# Fitting a helical minibinder to a Halobacteriales protein

How does a small helical protein grip a surface that mixes charged side chains, aromatic rings and a glycine-rich loop? Covering nonpolar groups can be favorable, but every polar group stripped of its water needs a new partner. The target posing this problem is a Death domain-containing protein from Halobacteriales, or possibly one domain of it.

Target sequence: METLDLPTSETVTPEDVFHYEEYPYRFRPSDDPDVAFVLSPLYWNGGGMDVPVPSREAFVSEWSDRSRGVLSDSEWEAWVADAREDDRYDDAEIDAIAVELGLDDPGPVERVKRKLGL

Starting binder, 94 residues: SFYAFVYRHLEEFAAELVRAILELDPGERRRVRRLYRKLEKYPDDLLFRMRVLVKFIIDLVEENPELRALLRRYVERHPRVRGFFERILRRIRR

The predicted pose of the binder on its target:
């Protein structure tokens, strides 16, 4: 499987990140005959949990309004900003996700300006 | 759903680990308390709760290699979740 069609009518490759259940995921193919594909959350070292999906029908059936599909860079920046205020995630996890998403890290001066509202 | 089925097995196995680790090191009670508080705080976020349980299992077994036998035996007893749990085992072996 080289692509996955999301219920949003978007098509992703295994290298593309999408918003699934309020979190950044990729998919990857599976060699298991009982698994259509695997959903992999972006955080690799902190207890990330691959989700085996038994069929495309199950994927579509489980798709909810907690999932937005493919996001723009600015939408991912907003997600990261919101996630830093969310006590489900620690800063190390969100820092790793931001790096993986390729988002610019503000320099030390810019971080101070943002905290001060300048 | 399949996610709920896997979650129940993760929760059950985590409970087995809790019993075992508290016999080995009663000081681990604080970590156990933190686990259950976190799981209770977000009852509607199933995938987050699964991630929390997986991290707890991996960390505990990596720190206490004698607990790997419990994971292996759990997998042998529950073939329908074997594929998922064997992914956890591979992460620990690395």
């Amino acid at each position: 499987m080289e692509t996955l069609d999301l219920p949003t009518s978007e098509t992703v490759t295994p290298e593309d990140v999408f918003h699934y259940e309020e979190y950044p995921y990729r998919f990857r193919p599976s060699d298991d005959p009982d698994v259509a594909f695997v959903l992999s959350p972006l955080y690799w070292n902190g207890g990330g949990m691959d989700v085996p999906v038994p069929s495309r029908e199950a994927f579509v059936s489980e798709w909810s309004d907690r999932s937005r599909g493919v996001l723009s860079d600015s939408e991912w920046e907003a997600w990261v900003a919101d996630a830093r205020e969310d006590d489900r995630y620690d800063d190390a996890e969100i820092d790793a996700i931001a790096v993986e998403l390729g988002l610019d890290d503000p320099g030390p001066v810019e971080r101070v300006k943002r905290k001060l509202g300048l | 759903s399949f996610y709920a089925f896997v979650y129940r097995h993760l929760e059950e196995f985590a409970a087995e680990l809790v019993r075992a680790i508290l016999e080995l090191d009663p000081g681990e009670r604080r970590r156990v308390r933190r686990l259950y508080r976190k799981l209770e705080k977000y009852p509607d976020d199933l995938l987050f709760r699964m991630r929390v349980l997986v991290k707890f299992i991996i960390d505990l077994v990596e720190e206490n290699p004698e607990l790997r036998a419990l994971l292996r035996r759990y997998v042998e007893r529950h073939p329908r979740v074997r594929g998922f749990f064997e992914r956890i085992l591979r992460r620990i072996r690395r």

The structures and binding effects described here, however plausible, are computed rather than measured.

At the start, binder helix 3 lies across target Y20, E21, Y23 and the loop around target G47. The binder's N-terminus meets target E62, its K41, Y42 and D45 face target D87 and R88, and its helix 5 reaches target M49. Each variant is made from and compared with the best design so far, called the working design. All changes are in the binder.

## Helices 3 and 5 and their surroundings

Could L47I+R51Y+R91W give the binder a tighter hold on the target? No, the predicted hold is far looser. In the starting design, L47 rests against target Y20 and E21, R51 lies on target Y23, and R91 grazes target W44 and G48. The variant cannot be placed reliably on the target, so there are no new contacts to explain the loss.

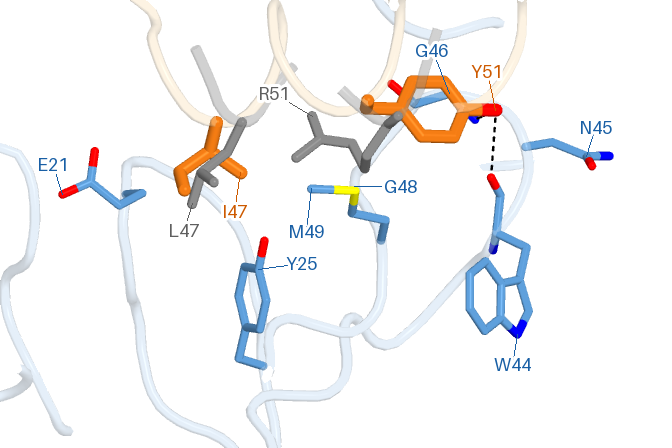
R51Y and L47I, with old side chains in gray, new ones in orange and target residues, including E21, Y25 and W44, in blue. The close-ups each come from a single predicted structure, whose polar contacts are dashed; the text counts only contacts that most of the models share.

If R87Q+R91A were the only difference, would binding remain the same? No, it is predicted to increase. On helix 5, R87 sits near another positive charge, target R28, whereas neutral Q87 hydrogen-bonds to the backbone of target G48 and D50. Trading repulsion for hydrogen bonds plausibly helps, though A91 also settles against target G47. This variant becomes the working design.

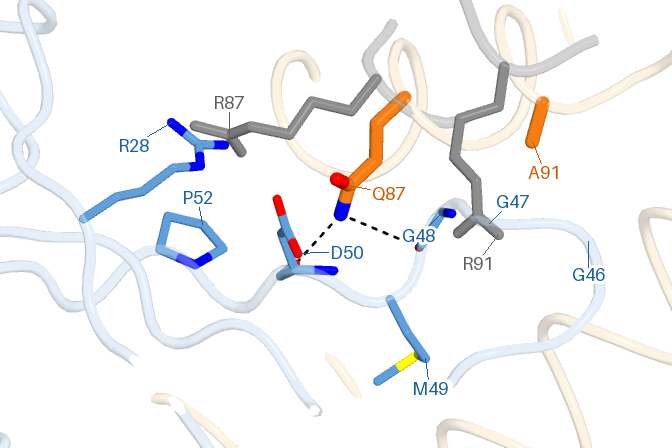
R87Q and R91A beside target R28 and the loop from G46 to D50.

What is the expected effect of Y3F+K41R? It is expected to diminish binding. On helix 1, F3 still touches target Y20 and V51, but loses the tyrosine's hydrogen bond to target Y20 and its contact with target E62. R41 preserves the salt bridge to target D87. The visible losses are at position 3, although either change could be responsible.

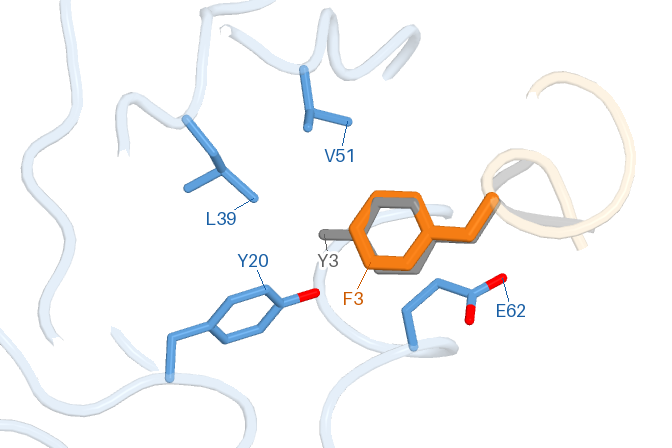
Y3F among target Y20, L39, V51 and E62.

Does the L47F+G83A+A91R variant bind more tightly than the working design? Yes, it is predicted to. F47 keeps the leucine's contacts with target Y20 and E21 and reaches target V51 in place of Y25. The restored R91 lies against target W44 and hydrogen-bonds to the backbone of target W44 and G48, which alanine's side chain cannot do. A83 makes no lasting contact. Both ring and arginine may contribute, and all three changes are carried forward.

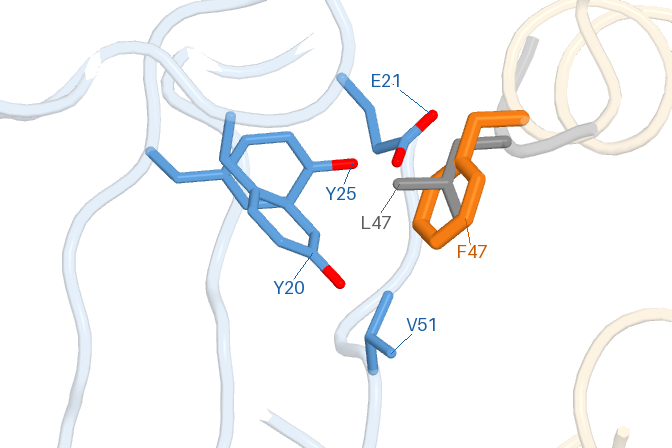
L47F with target Y20, E21, Y25 and V51.

## Along the target's glycine-rich loop

With K55M+F84L, does the binder become less sticky toward the target? Yes, it is modelled as less sticky. K55 lies along target N45 and G46, while uncharged M55 shifts to target G46 and G47. L84 still meets target M49, with a smaller side chain, and F47 loses target V51. These modest rearrangements single out no cause.

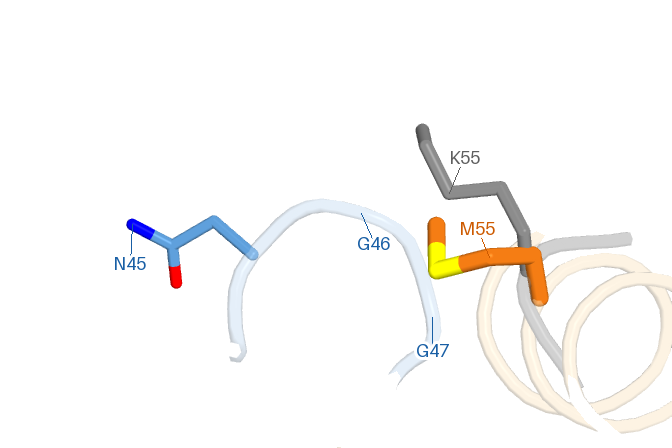
K55M next to target N45, G46 and G47.

Where does Q87F+R91L belong: stronger binder, weaker binder or no change? The prediction is a weaker binder. F87 stays against target D50 and L91 against target W44, but neither side chain can donate a hydrogen bond. The bonds to the backbone of target W44, G48 and D50 disappear, and nonpolar contact apparently fails to compensate.

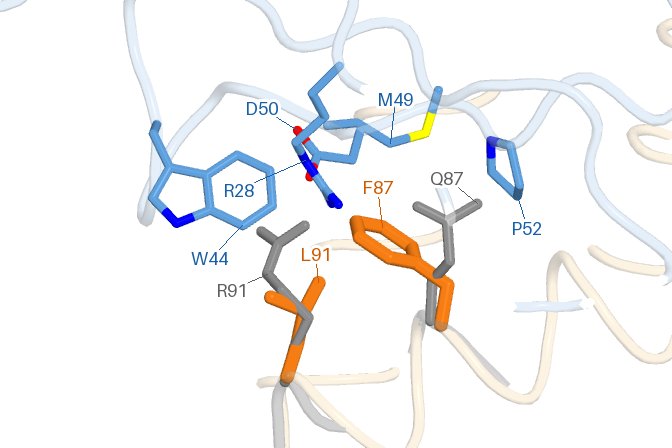
Q87F and R91L near target W44, M49 and D50, with the old binder laid onto the new pose.

## The N-terminus and the approach to helix 3

Could S1N+F2L tighten the binder's hold? No, the computed hold is looser. S1 only brushes target E62, and N1 forms a hydrogen bond to it. L2, like the phenylalanine before it, makes only glancing contact around target P52, while F47 loses target V51. A hydrogen bond at a chain end may earn little when water can supply the same thing.

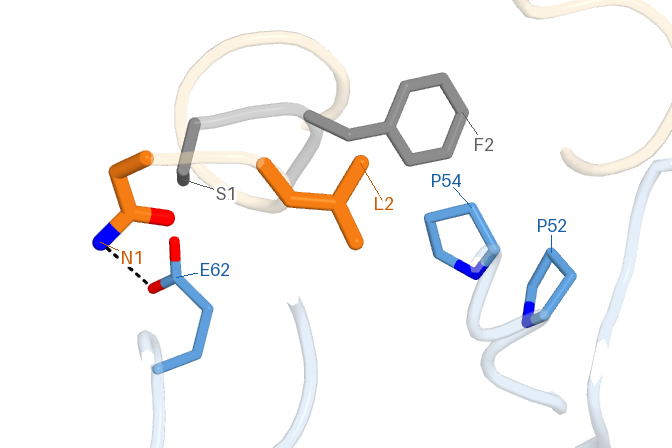
F2L and S1N near target P52, P54 and E62.

Would binding stay the same with only K41H+F47Q+F48W added? No, it is predicted to fall sharply. H41 loses the salt bridge to target D87. Q47 leaves target Y20, E21 and V51 to hydrogen-bond with target Y25 and touch target W44, while W48 stays against target R88. Giving up both a charge pair and the ring's packing is a likely cause.

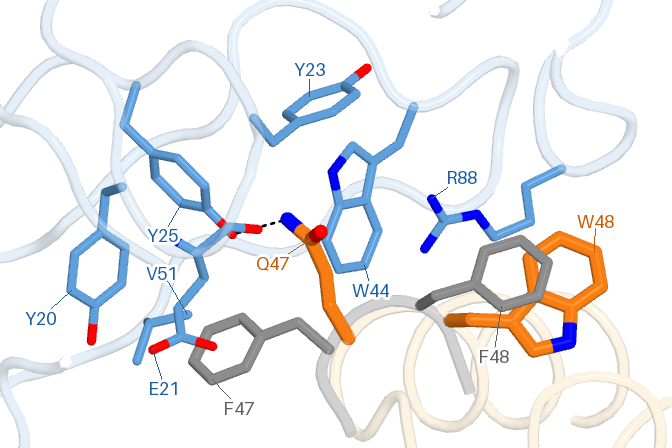
F47Q and F48W with target residues including Y20, Y25, W44 and R88.

In short, what should Y42E+F47G do to binding? It is expected to diminish it greatly. Y42 hydrogen-bonds to target D87 and leans on target R88, and F47 covers target Y20, E21 and V51. No dependable bound arrangement emerges for the variant. Chemistry suggests that glycine leaves a gap and loosens helix 3, while glutamate brings negative charge toward target D87.

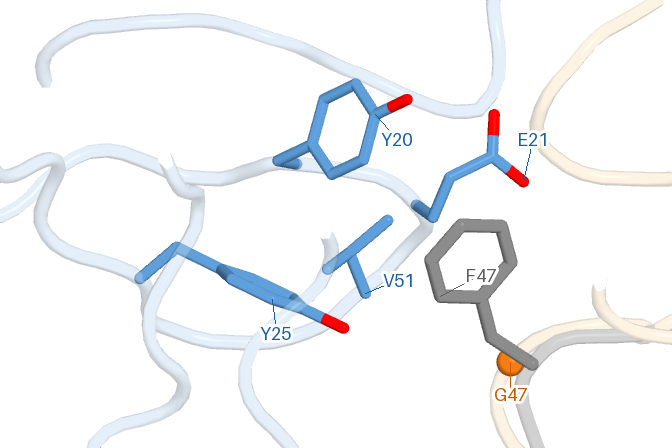
F47G beside target Y20, E21, Y25 and V51.

Does the Y3D+K55N variant bind more tightly? No, predicted binding is essentially unchanged. D3 gives up target V51 and sits near the like charges of target E21 and E62, while N55 scarcely reaches target N45 and G46. New hydrogen bonds from the backbone of binder residues 2 and 3 to target E62 may offset those costs. Tyrosine seems dispensable at position 3, but the working design stands.

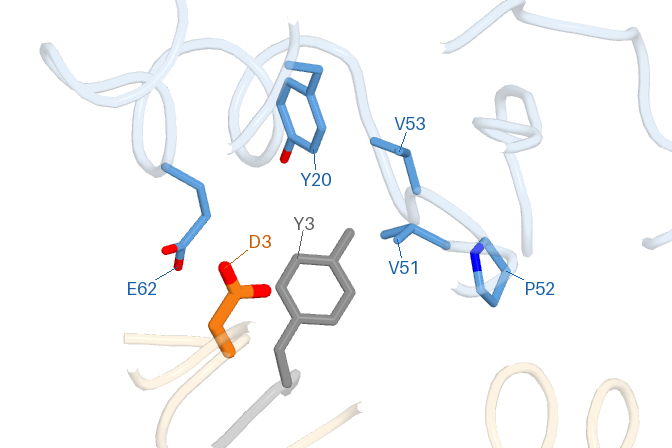
Y3D near target Y20, V51 and E62.

## Helix 5 and the flanks of the site

Does L60Y+V81A+Q87R make the binder less sticky? Yes, according to the prediction. Positions 60 and 81 have no persistent target contact before or after. R87 touches target V38, D50 and P52 but lacks glutamine's hydrogen bond to the target backbone, and R91 also loses its bonds to the loop. That disruption may matter, as may effects of the other two changes on the binder's fold.

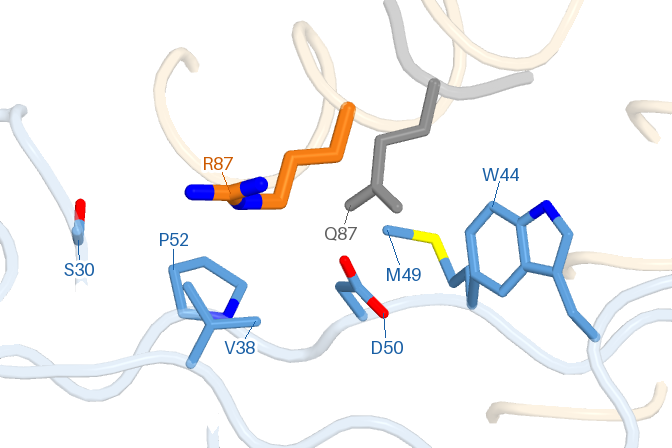
Q87R with target V38, M49, D50 and P52.

Is Y42H+Q87F a case of stronger binding, weaker binding or no change? Essentially no change is predicted. H42 reproduces tyrosine's hydrogen bond to target D87 and its contact with target R88. F87 trades a hydrogen bond to the target backbone for packing across target V38, D50 and P52, and the binder shifts position. Phenylalanine is thus tolerated at 87 in this pairing, which points toward R91L in the earlier Q87F+R91L loss. Neither change is kept.

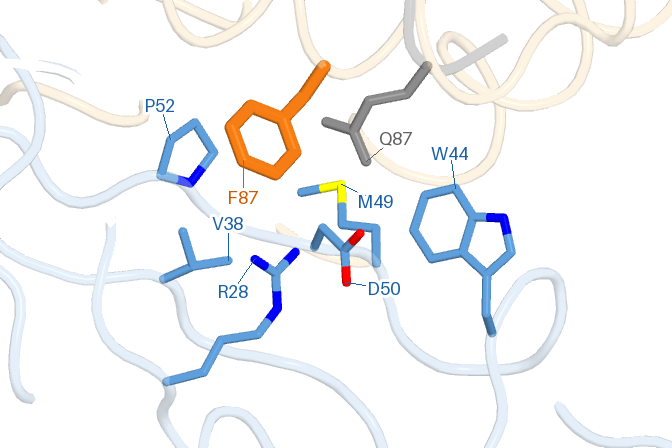
Q87F near target R28, V38, D50 and P52.

Could Y3R+Y42E give a tighter hold? No, the modelled hold is much looser. R3 forms salt bridges with target E21 and E62, but E42 abandons tyrosine's contacts with target D87 and R88. Both variants containing Y42E fare badly while histidine is tolerated, suggesting that this spot favors a hydrogen-bonding ring over an acid, though Y42E is never tested alone.

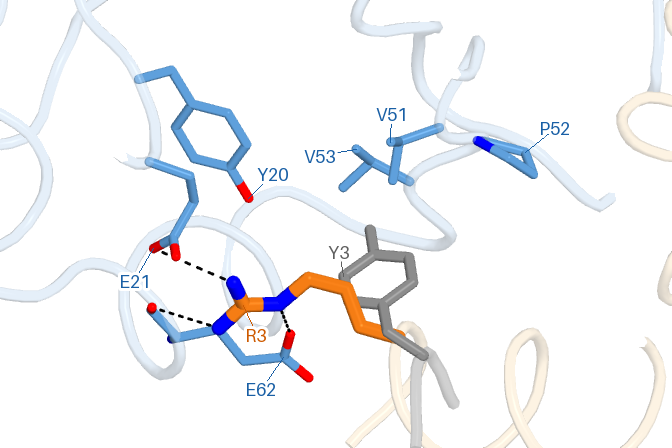
Y3R with target Y20, E21, V51 and E62.

If F2I+R91W were the only difference, would binding hold steady? No, it is predicted to decrease. I2 gains contact with target P54, and its backbone hydrogen-bonds to target E62. W91 stays against target W44 but loses arginine's bonds to the backbone of target W44 and G48. As with leucine, bulk seems a poor substitute for those bonds.

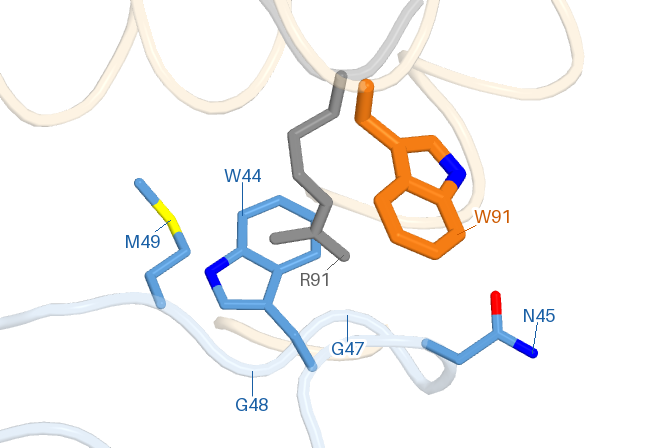
R91W beside target W44, G48 and M49.

## Helix 3 and the target's tyrosines

What effect on binding is expected from F47A+R51W? A large decrease is expected. A47 is too short to cover target Y20 and V51 and only skims target E21 and G47. W51 leaves target Y23 for the target loop from W44 to G48, hydrogen-bonding to the backbone of target N45. The new loop contacts apparently cannot replace those with the tyrosines.

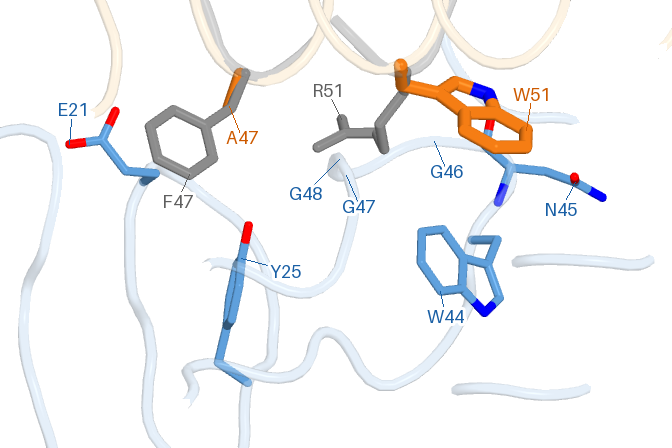
R51W and F47A near target E21, Y25, W44 and N45.

Does the D44Q+F47R variant bind more tightly than the working design? No, predicted binding is far weaker. Q44 loses only a faint contact with target R66. R47 gains a salt bridge to target E21 and a hydrogen bond to target Y25, but leaves target Y20 and V51, while R51 comes off target Y23. The polar gains may not repay the lost packing and the cost of partly burying a charge.

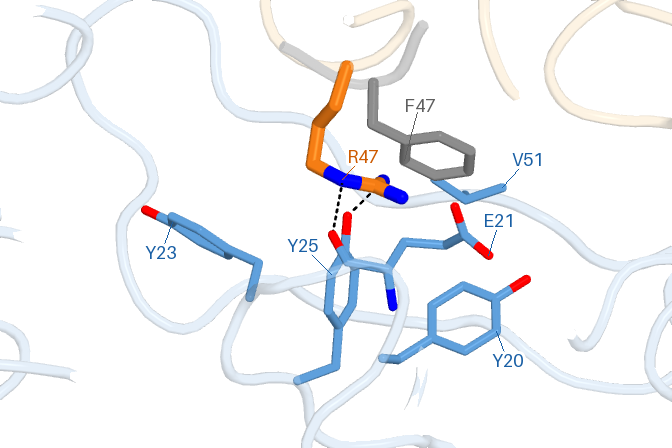
F47R among target Y20, E21, Y23, Y25 and V51.

## Helices 1 to 3

With Y3M+F48Y, does the binder become less sticky? No, it is predicted to become stickier. M3 keeps target V51 and releases target E62, while S1 gains target E62 and F2 settles onto target V51 and V53. F47 loses target V51, and Y48 keeps a ring against target R88. Flexible methionine may make room for its neighbors, though Y48 could share the credit. Both changes enter the working design.

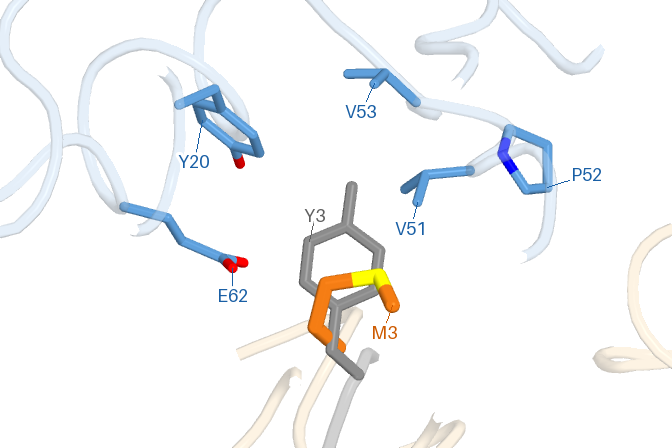
Y3M with target Y20, V51, V53 and E62.

Which bin fits R19E+E40A: stronger binder, weaker binder or no change? The computed answer is no appreciable change. Position 19 on helix 1 and position 40 on helix 2 make no sustained contact with the target in either form, which probably explains why altering their charges matters so little. The working design stays.

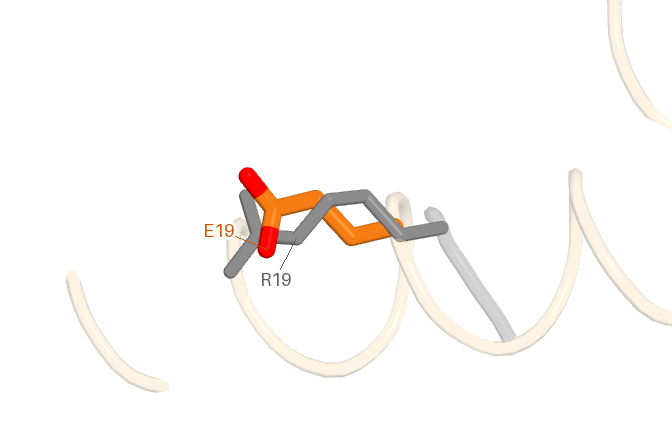
R19E, with no target residue close enough to be drawn.

## The interface as a whole

The best design carries Y3M+L47F+F48Y+G83A+R87Q, with R91 removed and then restored. It is predicted to bind far better than the start, and its interface is modelled with confidence.

Final sequence: SFMAFVYRHLEEFAAELVRAILELDPGERRRVRRLYRKLEKYPDDLFYRMRVLVKFIIDLVEENPELRALLRRYVERHPRVRAFFEQILRRIRR

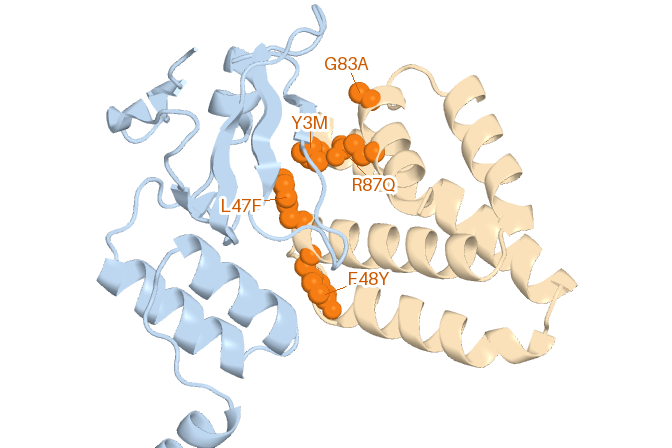
The final complex, with the target in pale blue, the binder in pale orange and side chains that differ from the start as orange spheres.

What does this target want from a binder? Every variant combines changes, so preferences at single positions are inferences. On helix 3, the predictions favor phenylalanine at 47 against target Y20 and E21, and arginine at 51 along target Y23. Toward target D87 and R88, they favor a positive charge at 41, a hydrogen-bonding ring at 42 and an aromatic at 48. Binder D45, never varied, forms salt bridges with target R66 and R88.

At the glycine-rich loop, the predictions favor side chains that donate hydrogen bonds to the target backbone, namely R91 and, less strictly, Q87, while binder V54, F84 and I88 surround target M49. At the N-terminus, they favor F2 spread over target V51 and V53, with methionine at the more tolerant position 3.

The predictions argue against tiny, polar or charged residues at 47, glutamate at 42, large aromatics at 51, arginine at 87 and bulky nonpolar residues at 91. They also disfavor gaining a salt bridge at the expense of the ring contacts at 42 or 47.